# Fitting a nanobody to an oily patch bordered by acids

How does a binder cover a greasy surface that has negative charges around its edge? That was the problem posed by this site on a RelE/ParE family toxin, from a type II toxin-antitoxin system of Roseobacteraceae. Its helices present L14, F18, Y33, L37 and F41 alongside the acidic D11, D19 and D38, with a short strand running nearby. All structures and binding effects described here were predicted by computer, and none was measured.

Target sequence: MKPKRVTPAADEALAAIFDYINADNPEAAARYYSTALDTFFGLPDGFVPHRASDSLPEVIRALPVPGFGGYTLRIAILDDAVYLITALRPGLTDKMKDDRTLPGWDEV

Starting nanobody: QVQLQESGGGLVQAGGSLRLSCAASGSDVRSSDVTWYRQAPGKQREWVATMFSTGRTAYASSVEGRFTLSRDNAKNTVYLQMNSLKPEDTAVYYCNLFNRRGYYWGQGTQVTVSS

Backbone model:
């Protein structure tokens, strides 16, 4: 089973999303945070989610965060590990399409 | 390699206080987000409070004002001070640690609040 690792950018992204939700609903922020971590760390060995985008490297995959519509994770499945690259709010998806740099990808 | 040890649970009368400890080895609490959860028999696990690596804290509405997180970096330990305890606070309390190296759980400590 490959180890699961988190980039600095992903750590920062998770904290930022927590703060965004926490402004109005602390319990929902906590549920987002725990669900996102459970989704990433609970990813079954050998499971390959859908490709994040045709404009990103094929190893970069997208995971929805259950119960939080439009919130997604970006992971990279590499030979040495599965990396959590970043986490996205619904409004940030369009920027990813236009920007070839994915913050956590440079940290892998 | 990373291990979390909860302690400080026990039996206490309503209105009383307890201090739970989450002592970590193999990873620094200073660079981690440390979260307390609790689970009562027959219920789903419930978020209680989180201390982020920055030192910032967040609390569930049911415990805000009664529970306080603190951190002792020299002892690599996060504390949950629980005041004004109520019977509904009865549960097994779990410590969770998250950082860039991983995501870890303790085995839990029982808190029982008698009326």
């Amino acid at each position: 089973m490959k180890p699961k690792r988190v980039t600095p950018a992903a750590d920062e992204a998770l904290a930022a999303i927590f703060d965004y939700i926490n402004a109005d609903n602390p319990e929902a922020a906590a549920r987002y945070y725990s669900t996102a971590l459970d989704t990433f760390f609970g990813l079954p060995d050998g499971f390959v989610p859908h490709r994040a985008s045709d404009s990103l490297p094929e190893v970069i995959r997208a995971l929805p965060v259950p119960g939080f519509g439009g919130y997604t994770l970006r992971i990279a499945i590499l030979d040495d590990a599965v990396y959590l690259i970043t986490a996205l709010r619904p409004g940030l998806t369009d920027k990813m399409k236009d920007d070839r740099t994915l913050p956590g990808w440079d940290e892998v | 390699q990373v291990q979390l040890q909860e302690s400080g649970g026990g039996l206490v009368q309503a209105g009383g206080s307890l201090r739970l400890s989450c002592a970590a080895s193999g990873s620094d609490v200073r660079s981690s987000d440390v979260t307390w959860y609790r689970q009562a028999p027959g219920k789903q696990r419930e978020w209680v409070a989180t201390m982020f690596s920055t030192g910032r804290t967040a609390y569930a509405s049911s415990v805000e004002g009664r529970f306080t997180l603190s951190r002792d970096n020299a002892k690599n330990t996060v504390y949950l001070q629980m005041n004004s305890l109520k019977p509904e606070d009865t549960a097994v309390y779990y410590c969770n640690l998250f950082n860039r190296r991983g995501y870890y759980w303790g085995q839990g400590t029982q808190v029982t609040v008698s009326s």

Numbering runs sequentially along each chain, without an antibody scheme. A script chose the mutations, all in the nanobody, and applied them to the best design so far, called the working design.

## 1. D33->F

D33->F, in CDR1, came out far behind the starting design in the prediction. The aspartate had hydrogen-bonded to target Y33 while sitting near the like charge of target D11. Phenylalanine removed that charge, but the complex could no longer be modelled reliably, perhaps because the ring was too bulky.

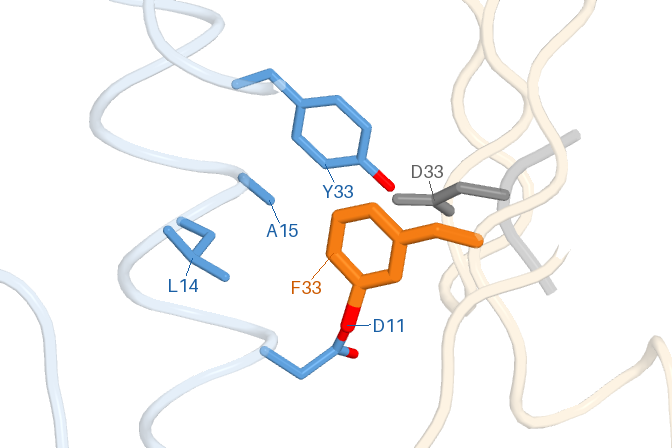
D33->F beside target D11, L14, A15 and Y33, with the old side chain gray, the new one orange and target residues blue. The close-ups each come from a single predicted structure, whose polar contacts are dashed; the discussion ignores those that don't recur across predictions.

## 2. D33->N/Y103->R

D33->N/Y103->R scored far above the starting design and became the working design. Binder N33, similar in size to aspartate but neutral, hydrogen-bonded to both target D11 and Y33. In CDR3, R103 still lay against target L37 and F41 but replaced tyrosine's hydrogen bond to D38 with a salt bridge. Both changes plausibly suited the acidic border, though this trial could not separate them.

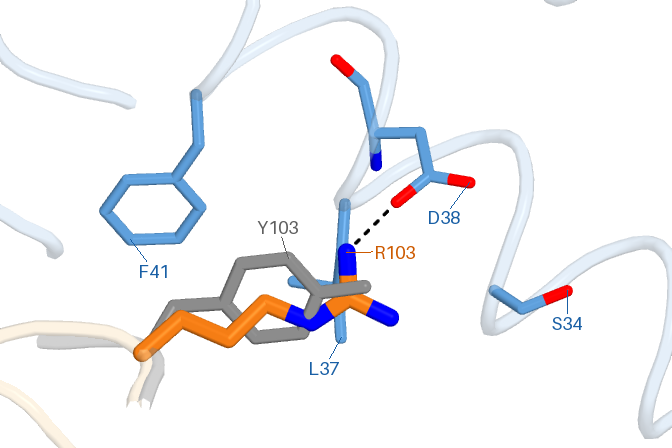
Y103->R with target S34, L37, D38 and F41.

## 3. F52->S/F98->W

With F52->S/F98->W, the design ranked far lower and had no dependable binding pose. Binder F52, in CDR2, had covered target A15, F18 and Y33, while F98, in CDR3, nestled among V6, L14, Y33, L37 and F41. Serine may have left a gap, or tryptophan may have overfilled its space.

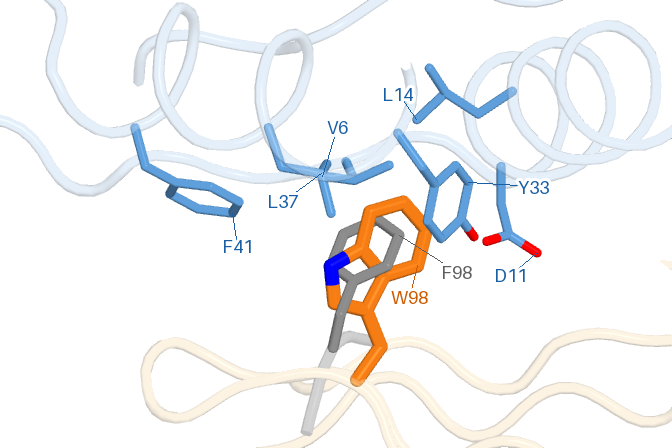
F98->W among target V6, D11, L14, Y33, L37 and F41.

## 4. N99->R/R103->A

N99->R/R103->A came out far behind, with no reliable predicted placement. Binder N99, in CDR3, had made no lasting contact. Alanine could supply neither R103's salt bridge to target D38 nor its reach across L37 and F41, a likely cost, although R99 may also have interfered.

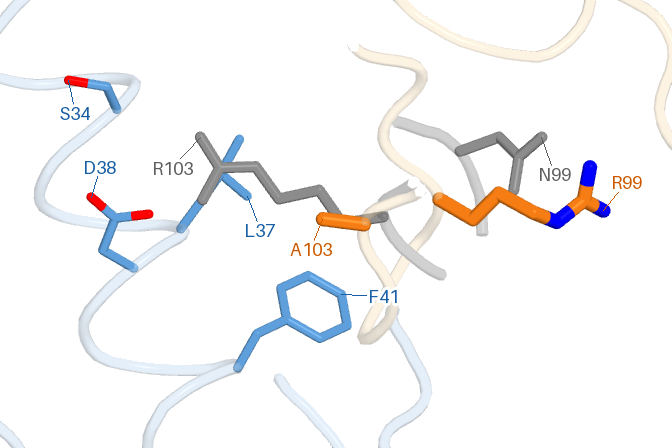
R103->A and N99->R, overlaid on the earlier pose, near target S34, L37, D38 and F41.

## 5. N33->Y/R103->I

N33->Y/R103->I scored far below the working design and left the pose uncertain. A large ring replaced the small amide that had bonded to target D11 and Y33, and isoleucine offered no charge for target D38. Either could have been responsible.

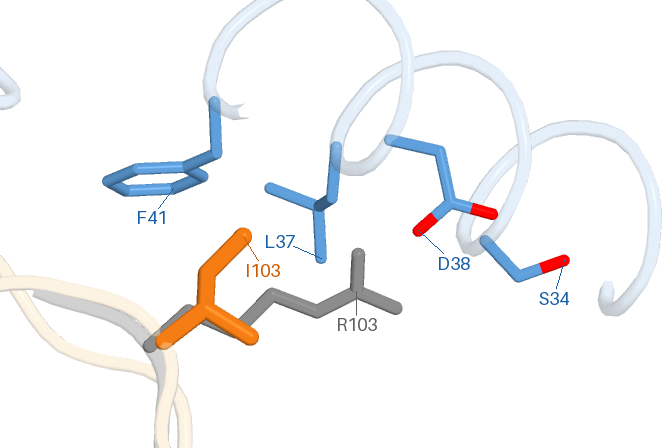
R103->I, overlaid on the earlier pose, near target S34, L37, D38 and F41.

## 6. F52->L

F52->L ranked far lower. Leucine touched the same target residues, A15, F18 and Y33, but binder N33 lost its bond to target D11, and binder W47 and F98 lost contact with F18 and L14, respectively. A broad, flat ring probably seated the interface better than a branched chain.

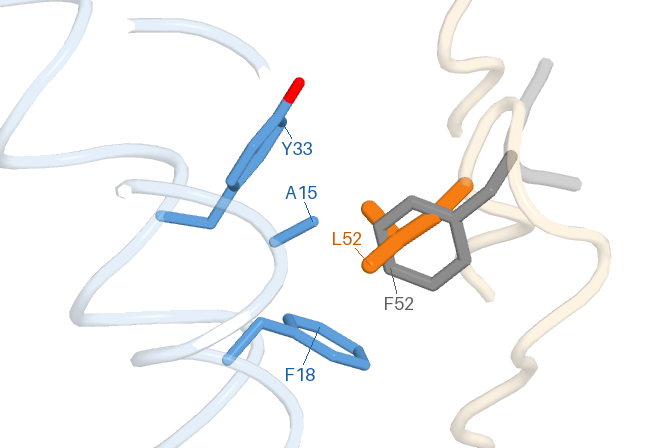
F52->L against target A15, F18 and Y33.

## 7. R56->E

Reversing a CDR2 charge with R56->E put the design far behind in the prediction. Arginine had formed a salt bridge with target D19, whereas the glutamate variant found no convincing pose. Trading attraction for repulsion was the likely cause.

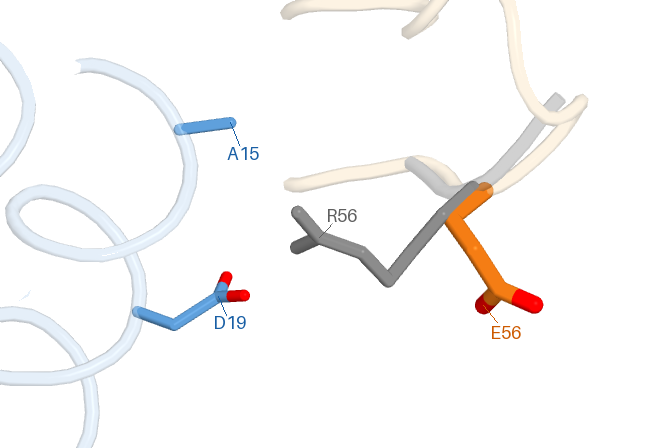
R56->E, overlaid on the earlier pose, near target A15 and D19.

## 8. R100->Y

R100->Y, in CDR3, scored above the working design and was carried forward. Arginine had rested on target P8. With tyrosine, the backbone hydrogen-bonded to that of target V6, and later models placed the ring against target R5 and Y83. Binder Y37 and S53 gained hydrogen bonds to target S34 and D11, while N33 lost its bond to target Y33. The ring may have settled the nanobody into a better position.

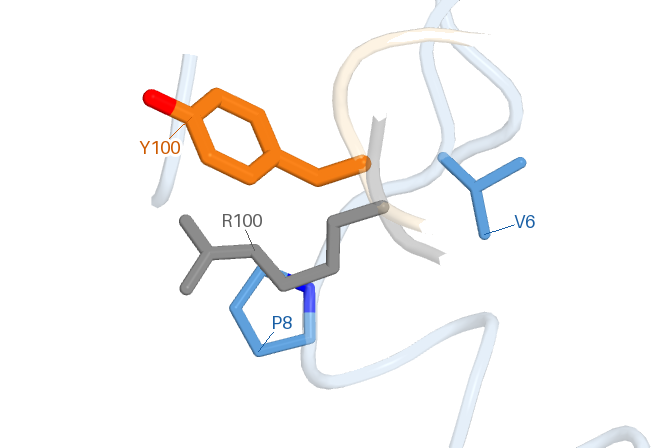
R100->Y beside target V6 and P8.

## 9. D28->S/R101->E

D28->S/R101->E ranked higher and became the working design. Binder position 28, in CDR1, had no stable target contact either way, and 101, in CDR3, only grazed target K4 and R5. A negative charge near those basic residues may have helped, but the contacts did not explain the gain, and neither mutation was tested alone.

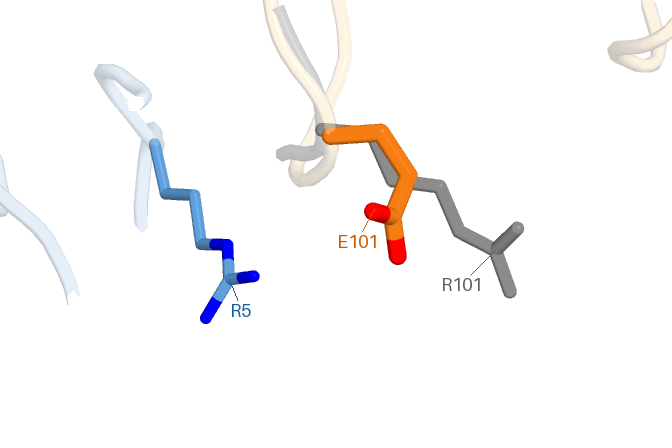
R101->E near target R5.

## 10. E101->Y/G102->W

E101->Y/G102->W came out far behind in the prediction. Binder Y101 gained packing and a backbone hydrogen bond with target R5, but Y100 lost touch with target Y83. W102 engaged nothing steadily, where glycine had brushed target K4 and F41. Losing the negative charge or glycine's flexibility may have outweighed the new contacts.

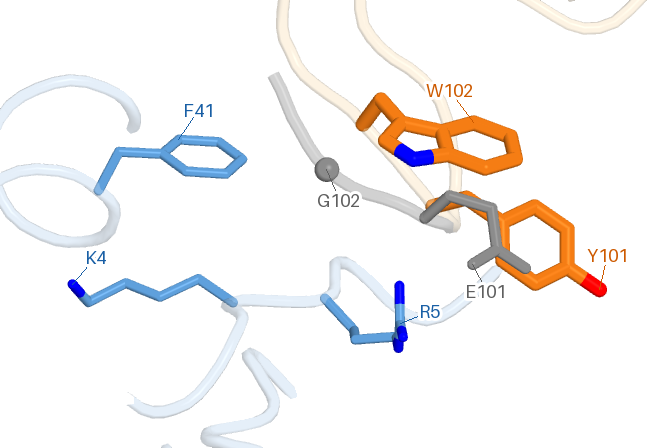
E101->Y and G102->W near target K4, R5 and F41.

## 11. N33->T/R103->Y

The pair N33->T/R103->Y scored far below the working design. Threonine bonded to and leaned on target Y33 in place of D11. Tyrosine covered target L37 and F41 but offered D38 only a neutral hydrogen bond. Both changes thus seemed to loosen the hold on the acidic border.

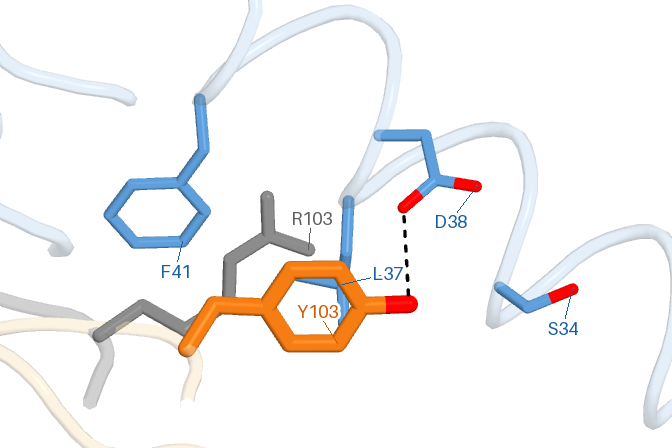
R103->Y with target S34, L37, D38 and F41.

## 12. Y100->G

Y100->G ranked lower. The backbone bond to target V6 survived, but the ring's packing on R5 and Y83 vanished, as did hydrogen bonds from binder N33, S53 and Y37 to the target. The side chain apparently added something that backbone pairing alone could not.

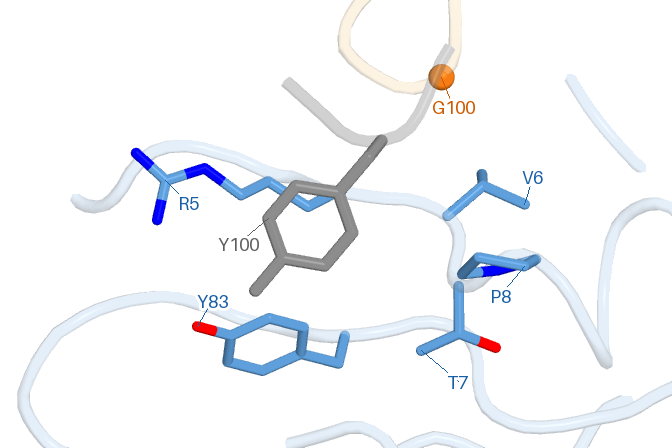
Y100->G beside target R5, V6, T7, P8 and Y83.

## 13. R103->Y

On its own, R103->Y came out far behind in the prediction. Tyrosine lay on target L37 and F41, but the D38 salt bridge became a plain hydrogen bond, and binder F98 lost contact with F41. This isolated arginine's value and suggested that it had contributed to the gain in trial 2.

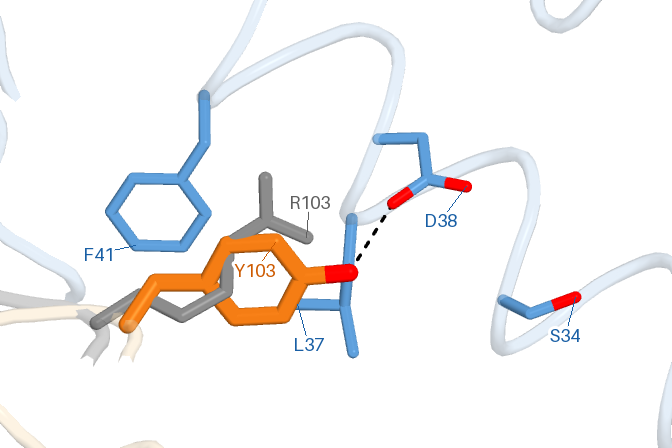
R103->Y alone, near target S34, L37, D38 and F41.

## 14. T50->Y/G102->Q

For T50->Y/G102->Q, the ranking was far lower. In CDR2, threonine had only skimmed target Y33. Tyrosine pressed on target F18 and Y33, while binder F98 lost its own contact with Y33, suggesting crowding. Q102 made no lasting contact, and replacing that glycine may also have strained the loop.

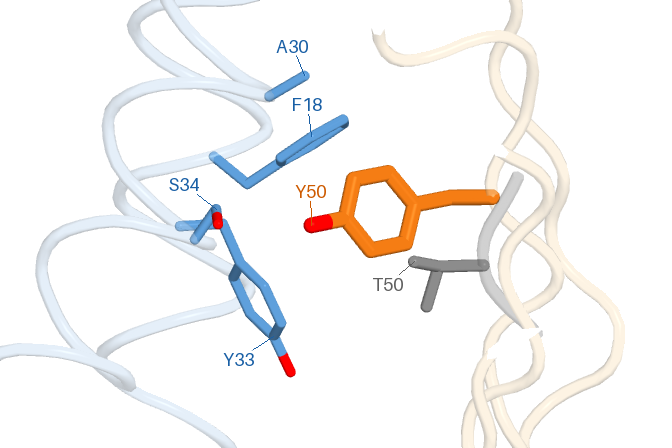
T50->Y near target F18, A30, Y33 and S34.

## 15. F98->P/R103->K

F98->P/R103->K scored far below the working design, without a trustworthy pose. Proline removed the ring that had met target V6, Y33, L37 and F41, and may have distorted CDR3. Lysine kept a positive charge for target D38, but its suitability could not be judged separately.

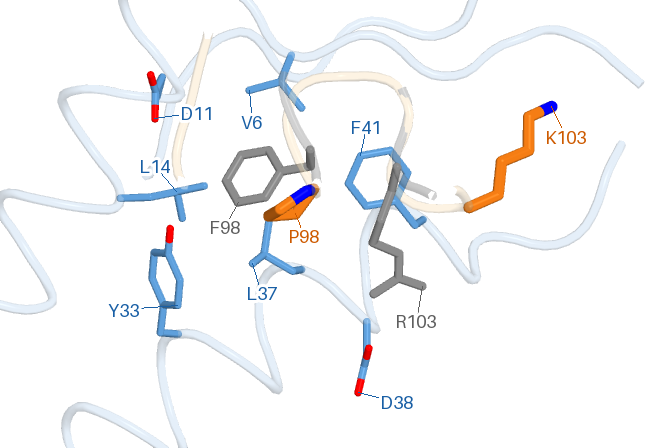
F98->P and R103->K, overlaid on the earlier pose, near target V6, D11, L14, Y33, L37, D38 and F41.

## 16. R56->G/E101->S

R56->G/E101->S came out far behind in the prediction. Glycine gave up the salt bridge to target D19, and serine merely brushed target K4. Given trial 7, the missing bridge was the likelier culprit, though removing the charge at binder position 101 may have added to the loss.

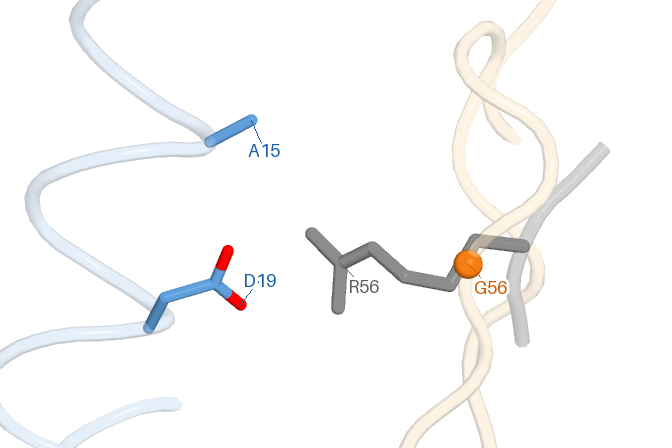
R56->G near target A15 and D19.

## 17. Y100->M

Y100->M ranked lower. Methionine kept the backbone bond to target V6 but lay against V6 and P8 instead of R5 and Y83, and binder Y37 lost its bond to target S34. A flexible hydrophobic chain seemed an incomplete substitute for the ring.

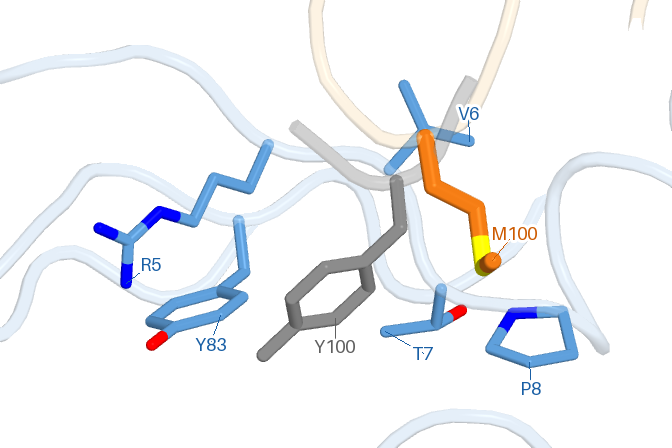
Y100->M beside target R5, V6, T7, P8 and Y83.

## 18. R56->K/Y100->R

R56->K/Y100->R scored below the working design. Lysine preserved the salt bridge to target D19. Binder R100 kept the V6 backbone bond but rested on target P8, leaving R5 and Y83. Undoing trial 8 could account for the drop, so lysine's own effect remained unclear.

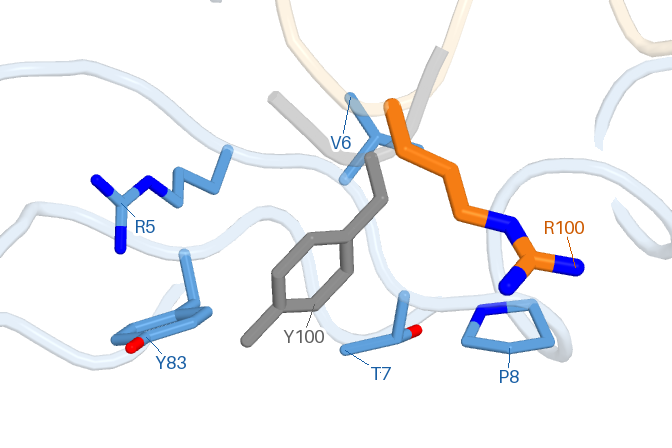
Y100->R beside target R5, V6, T7, P8 and Y83.

## 19. N99->D/Y100->R

N99->D/Y100->R came out about level in the prediction, and the working design was retained. Binder R100 kept the backbone bond and lay along target V6, P8 and D11 instead of R5 and Y83. D99 made no stable contact, where asparagine had grazed target V6. It may have offset the loss of tyrosine, but the contacts did not show how.

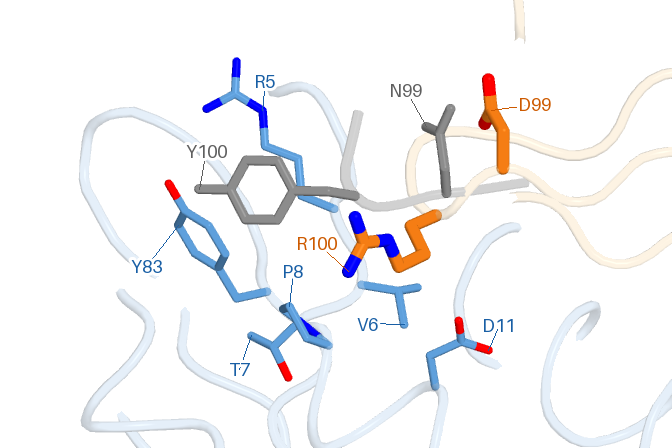
Y100->R and N99->D near target R5, V6, T7, P8, D11 and Y83.

## What this target wants from a binder

The best design came from trial 9. It carried D28->S/D33->N/R100->Y/R101->E/Y103->R and ranked far higher than the start, with a confidently predicted interface.

Final nanobody: QVQLQESGGGLVQAGGSLRLSCAASGSSVRSSNVTWYRQAPGKQREWVATMFSTGRTAYASSVEGRFTLSRDNAKNTVYLQMNSLKPEDTAVYYCNLFNYEGRYWGQGTQVTVSS

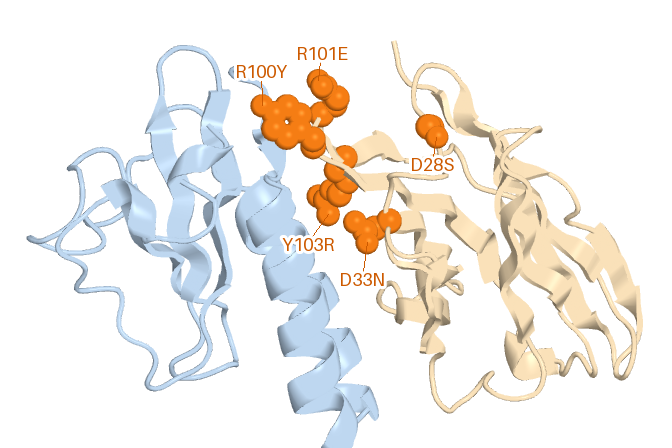
The final complex, with the target pale blue, the binder pale orange and side chains that differ from the start as orange spheres.

The predictions favored an aromatic center. Binder F52 covered target A15, F18 and Y33, and F98 met V6, Y33, L37 and F41, with binder W47 and A58 adding contact on target F18.

Around that center, they favored a partner for each target acid: binder R56 for D19, R103 for D38, and small, neutral hydrogen bonders, N33 and S53, for D11. At the target's strand, they favored tyrosine at binder position 100, pairing backbones with V6 while its ring lay on R5 and Y83. Binder S28 and E101 were favored as a pair, on less direct evidence.

The predictions argued against bulky rings at binder position 33, shrinking F52, and removing the positive charge at 56 or 103. Replacing F98 or G102 and enlarging T50 also fared poorly, though these were tried only alongside other mutations.